Designing a nanobody against a Pseudomonas DUF6966 protein

The target was a DUF6966 domain-containing protein from Pseudomonas, possibly just one domain of it. Its site was mostly helical, with some loop, and mixed aliphatic side chains with glycines and charged residues.

Target sequence: MTFDVENSRAIRDVASQMIILLIDGGAGEWGRTLVLQVRNLDSDPESVASNILSMYSGMGSLNDVVLSKDGKILKKENDNLDDLRERLYQLCL

Starting nanobody, 122 residues: QVQLQESGGGLVQAGGSLRLSCAASGRTDDVLAMGWFRQAPGKEREFVAAVLLFPDKTYNADSVKGRFTISRDNAKNTVSLQMNSLKPEDTAVYYCAASLYGEMKPEEIDYWGQGTQVTVSS

All structures and binding effects here were computed, and would need to be confirmed by experiment. Numbering is sequential along each chain rather than by an antibody scheme. Changes were always in the nanobody, and their contact partners belong to the target. Each mutant was built on and compared with the parent sequence, the best design up to that point.

The first mutant changed aspartate 30 to isoleucine in CDR1 and phenylalanine 54 to leucine in CDR2. Asp30 had made a salt bridge and a backbone hydrogen bond with the target's Arg32, while Phe54 lay against Ile19, Val35 and Val38. It ranked far worse, with no reliable binding pose. Losing the charge pair, shrinking the hydrophobic contact, or both could have been responsible.

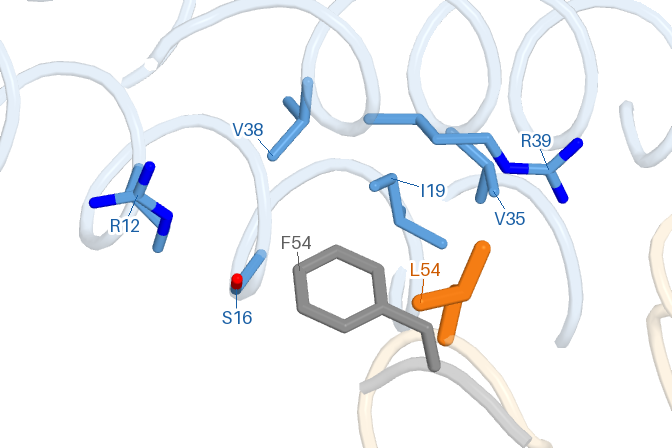
Phenylalanine 54 to leucine, laid onto the earlier pose near Ile19, Val35 and Val38, with the old side chain gray, the new one orange and target residues blue. Each close-up shows one of several predicted models, with close polar atoms joined by dashes; the text counts only contacts that most of the models share.

Next came aspartate 29 to glycine with tyrosine 101 to tryptophan. Asp29 had a backbone hydrogen bond to Arg39, and Tyr101, in CDR3, rested on Glu29 and Arg32. The pair was predicted to be tolerated, without gain, and the parent sequence stayed. Both new residues kept those contacts, suggesting that neither the carboxylate nor the exact ring was essential.

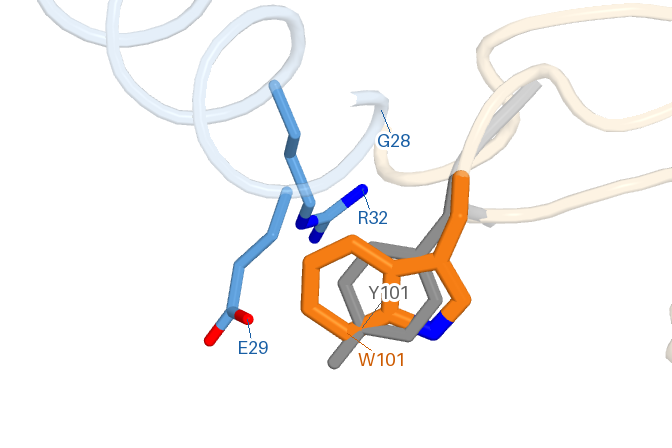
Tyrosine 101 to tryptophan, with the target's Gly28, Glu29 and Arg32.

Leucine 52, which touched Ile23 from CDR2, was changed to tyrosine. The modelled interface deteriorated sharply, and no convincing pose emerged. A long, polar-tipped ring probably fitted poorly where leucine had met another aliphatic side chain.

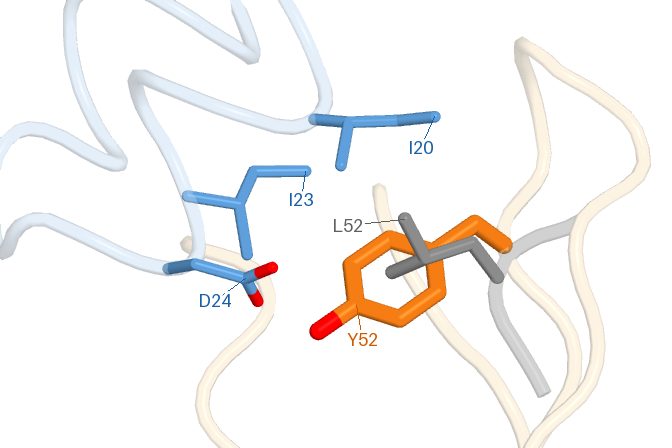
Leucine 52 to tyrosine, beside the target's Ile20, Ile23 and Asp24.

Another mutant combined leucine 52 to proline, at that Ile23 contact, with tyrosine 59 to leucine. Tyr59 had leaned on Asp24 and hydrogen-bonded to it. This was predicted to be severely damaging, leaving the pose uncertain. Proline may have distorted CDR2, and leucine has no hydroxyl to offer an aspartate.

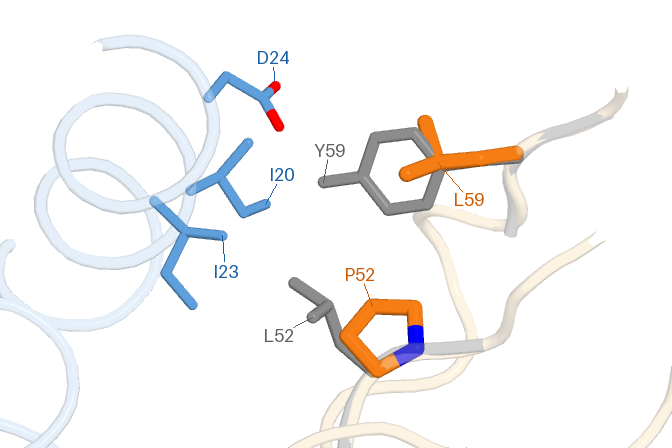
Leucine 52 to proline and tyrosine 59 to leucine, laid onto the earlier pose by Ile20, Ile23 and Asp24.

Proline 55 to valine, leucine 100 to valine and tyrosine 101 to asparagine were tried together. Pro55 had covered Ser16, Ile19 and Ile20, Leu100 had a backbone hydrogen bond to Arg32, and Tyr101 lay on Glu29 and Arg32. The modelled interface improved, and this became the parent sequence. Val55 kept Ser16 and Ile20, Val100 packed against Arg32, and Asn101 met Gly28 and Glu29. The nanobody's Glu103 now reached Gly26 and hydrogen-bonded to the backbone of Gly28, while Phe54 traded Ile19 and Val38 for Arg39. Smaller CDR3 side chains may have let the loop settle closer, though no single change could be credited.

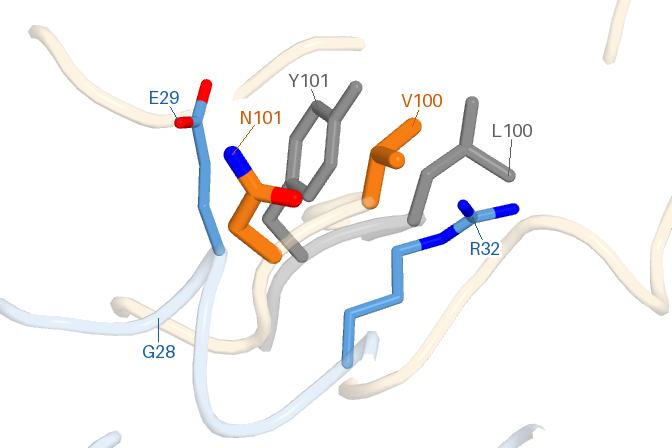
Leucine 100 to valine and tyrosine 101 to asparagine, with the target's Gly28, Glu29 and Arg32.

Valine 55 to isoleucine, tyrosine 59 to threonine and asparagine 101 to lysine followed, altering the contacts with Ser16 and Ile20, with Asp24, and with Gly28 and Glu29, respectively. The mutant ranked much worse and could not be placed reliably. Threonine was probably too short to reach Asp24, but either larger replacement might also have caused crowding.

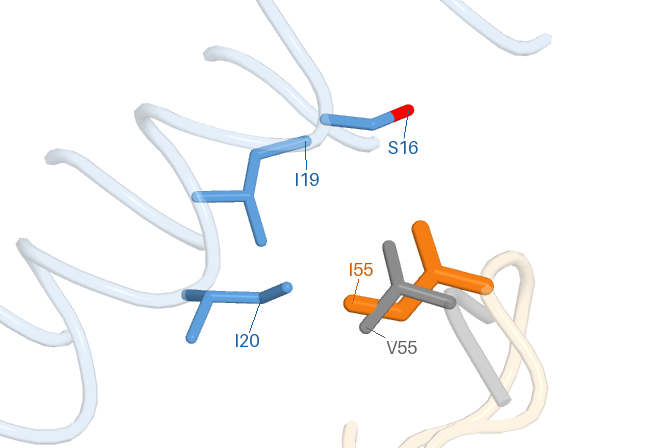
Valine 55 to isoleucine, near the target's Ser16, Ile19 and Ile20.

In CDR1, leucine 32 sat against Arg32 and Val35, and was changed to glutamate. Predicted affinity decreased steeply, with no dependable pose. Despite the nearby arginine, this position seemed to need nonpolar contact with the valine and the arginine's aliphatic stem.

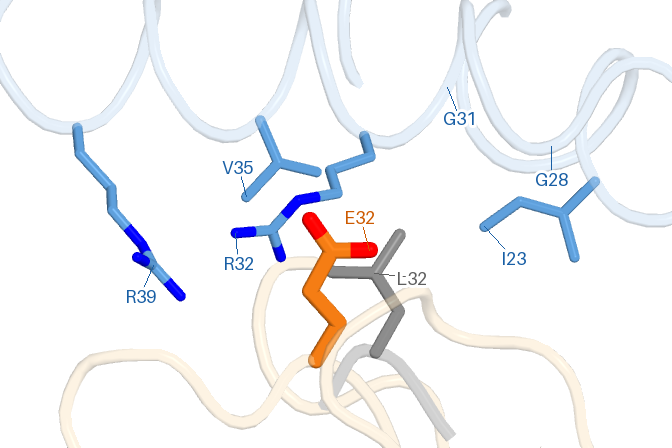
Leucine 32 to glutamate, with target residues including Gly31, Arg32 and Val35.

The same leucine 32 was changed to methionine, alongside phenylalanine 54 to leucine, where the ring then touched Val35 and Arg39. The combination was predicted to be very damaging and gave no clear pose. Both replacements were hydrophobic, so shape probably mattered too.

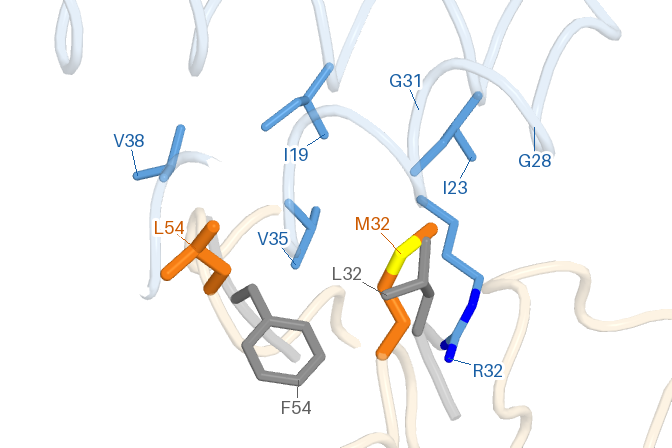
Leucine 32 to methionine and phenylalanine 54 to leucine, near the target's Ile19, Arg32, Val35 and Val38.

One mutant carried leucine 32 to phenylalanine, valine 55 to histidine and lysine 57 to leucine. Leu32 had contacted Arg32 and Val35, Val55 had met Ser16 and Ile20, and Lys57 had also touched Ile20. It ranked far below the parent sequence, its pose unresolved. The new rings may have been too bulky against the helices, although the lost lysine could have contributed.

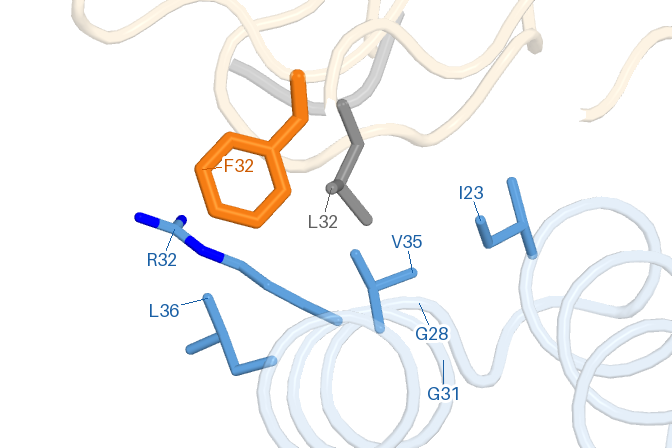
Leucine 32 to phenylalanine, with target residues including Gly31, Arg32 and Val35.

Phenylalanine 54 to alanine, on its own, removed the ring from Val35 and Arg39. The modelled interface deteriorated badly, and no credible pose remained. A methyl group presumably left too much of this hydrophobic patch uncovered.

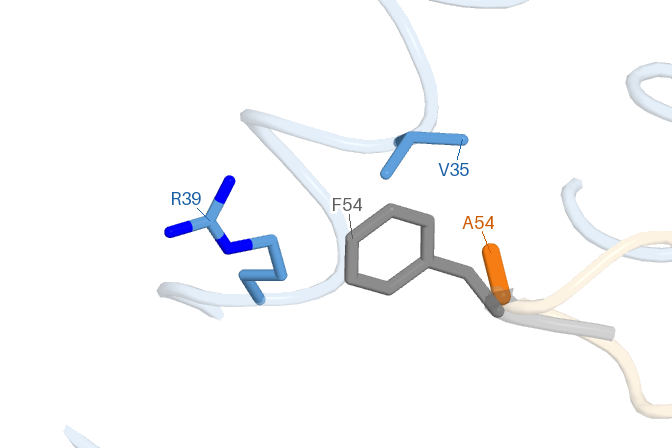
Phenylalanine 54 to alanine, beside the target's Val35 and Arg39.

Methionine 34 to valine in CDR1 and threonine 58 to isoleucine in CDR2 involved residues with no persistent target contact. They were predicted to be advantageous, and both entered the parent sequence. Neither new residue engaged the target, but Phe54 recovered Ile19 and Val38. An indirect effect on loop position was plausible, though the changes were never separated.

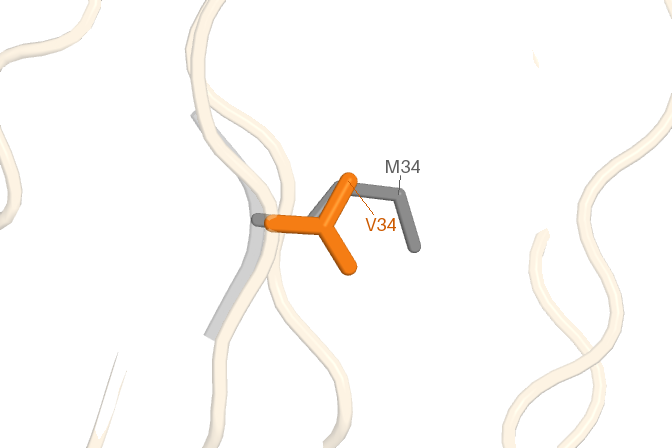
Methionine 34 to valine, with no target residue close enough to draw.

Glutamate 103 to valine replaced the CDR3 residue that lay on Gly26 and Gly28 and hydrogen-bonded to the latter's backbone. This ranked far worse. Valine only grazed Ile23 and Gly28, and Asn101 lost Glu29. Glutamate's reach and hydrogen bond had probably held CDR3 against this glycine-rich stretch.

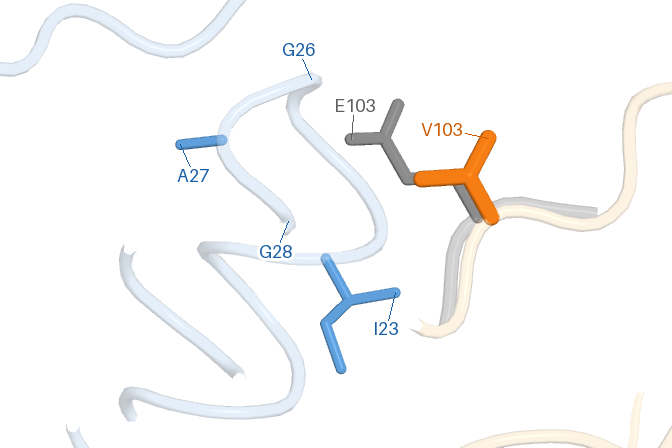
Glutamate 103 to valine, with the target's Ile23, Gly26, Ala27 and Gly28.

Aspartate 29, with its backbone hydrogen bond to Arg39, was then changed to tyrosine. Predicted affinity decreased. Tyrosine kept the bond and added packing against Arg39, so the contacts did not explain the result.

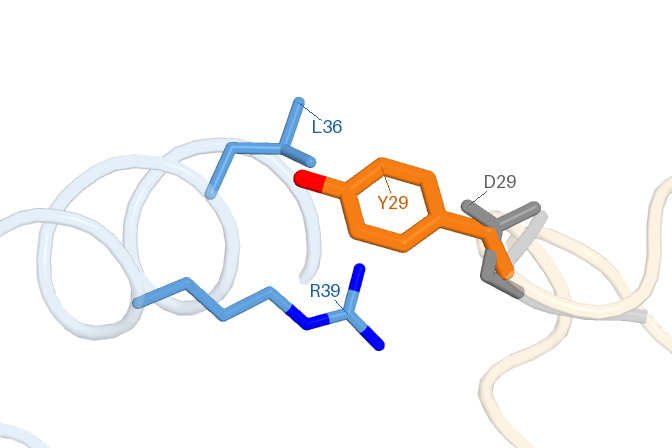
Aspartate 29 to tyrosine, beside the target's Leu36 and Arg39.

Leucine 32 to isoleucine was paired with phenylalanine 54 to isoleucine. The leucine had touched Arg32 and Val35, and the ring had spanned Ile19, Val35 and Val38. The modelled interface deteriorated. Ile32 kept its partners, but Ile54 reached only Val35. The nanobody's Val31 gained a backbone hydrogen bond to Arg39, while Asn101 lost Glu29 and Glu103 lost its packing on the glycines. Poorer coverage at position 54, or altered branching at 32, may have shifted the binder.

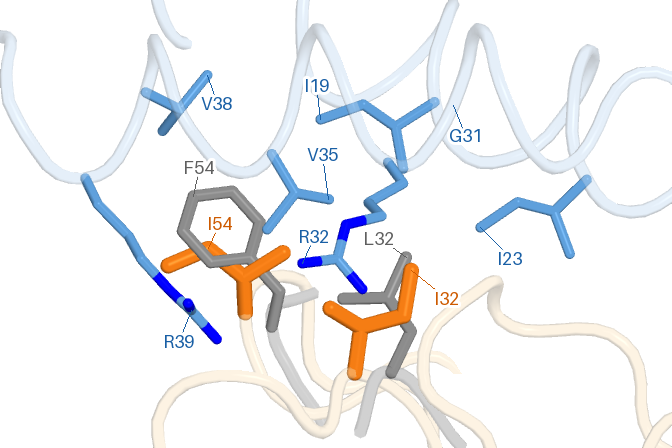
Leucine 32 and phenylalanine 54 each changed to isoleucine, near the target's Ile19, Arg32, Val35 and Val38.

Glutamate 108 to lysine reversed a CDR3 charge that had no lasting target contact. The mutant ranked better and became the parent sequence. Lys108 also stayed clear of the target, but the nanobody's Lys105 formed a salt bridge with Asp70. Removing a nearby negative charge may have freed Lys105 to make it.

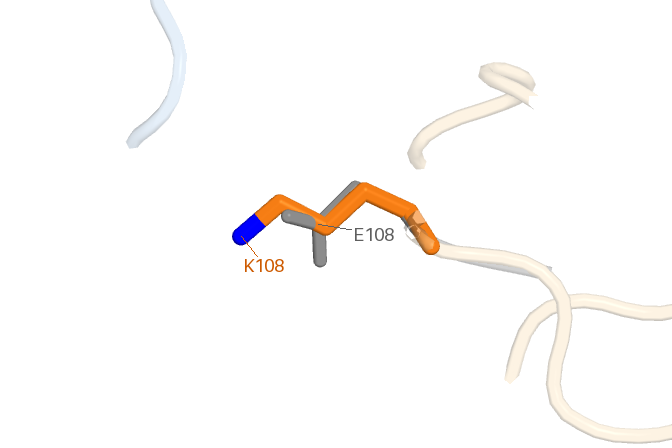
Glutamate 108 to lysine, with no target residue near enough to show.

Leucine 52 to proline and tyrosine 59 to leucine were tried again on this background, where the old residues still met Ile23 and Asp24, respectively. Once more the pair was predicted to be severely damaging, with no trustworthy pose. Gains elsewhere apparently could not offset disrupting this part of CDR2.

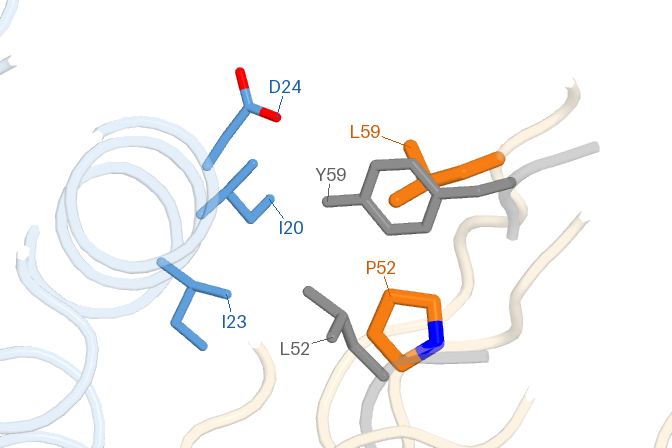
Leucine 52 to proline and tyrosine 59 to leucine, with the target's Ile20, Ile23 and Asp24.

The best design carried Val34, Val55, Ile58, Val100, Asn101 and Lys108. It ranked far better than the start, although its predicted interface was only moderately confident.

Final sequence: QVQLQESGGGLVQAGGSLRLSCAASGRTDDVLAVGWFRQAPGKEREFVAAVLLFVDKIYNADSVKGRFTISRDNAKNTVSLQMNSLKPEDTAVYYCAASVNGEMKPEKIDYWGQGTQVTVSS

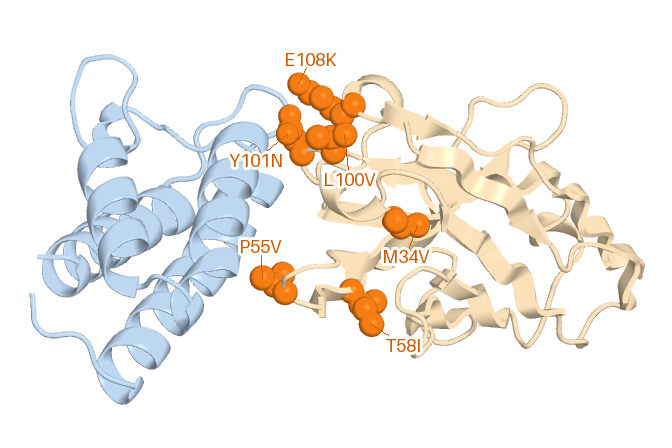
The final complex, with the target pale blue, the nanobody pale orange and side chains differing from the start as orange spheres.

Overall, the predictions favored well-fitted hydrophobic side chains on the target's helices: phenylalanine at nanobody position 54 over Ile19, Val35 and Val38, leucine at 52 against Ile23, and leucine at 32 against Arg32 and Val35. Around these they favored polar partners, with Glu103 at the target's Gly28 backbone and Lys105 at Asp70, the latter seemingly helped by lysine at 108. Asp30 at Arg32 and Tyr59 at Asp24 also looked worth keeping, though neither was changed alone. Compact residues at 55, 100 and 101 were favored as a set. The predictions argued against a smaller side chain at 54, a negative charge at 32, tyrosine at 29 or 52, and a short nonpolar residue at 103.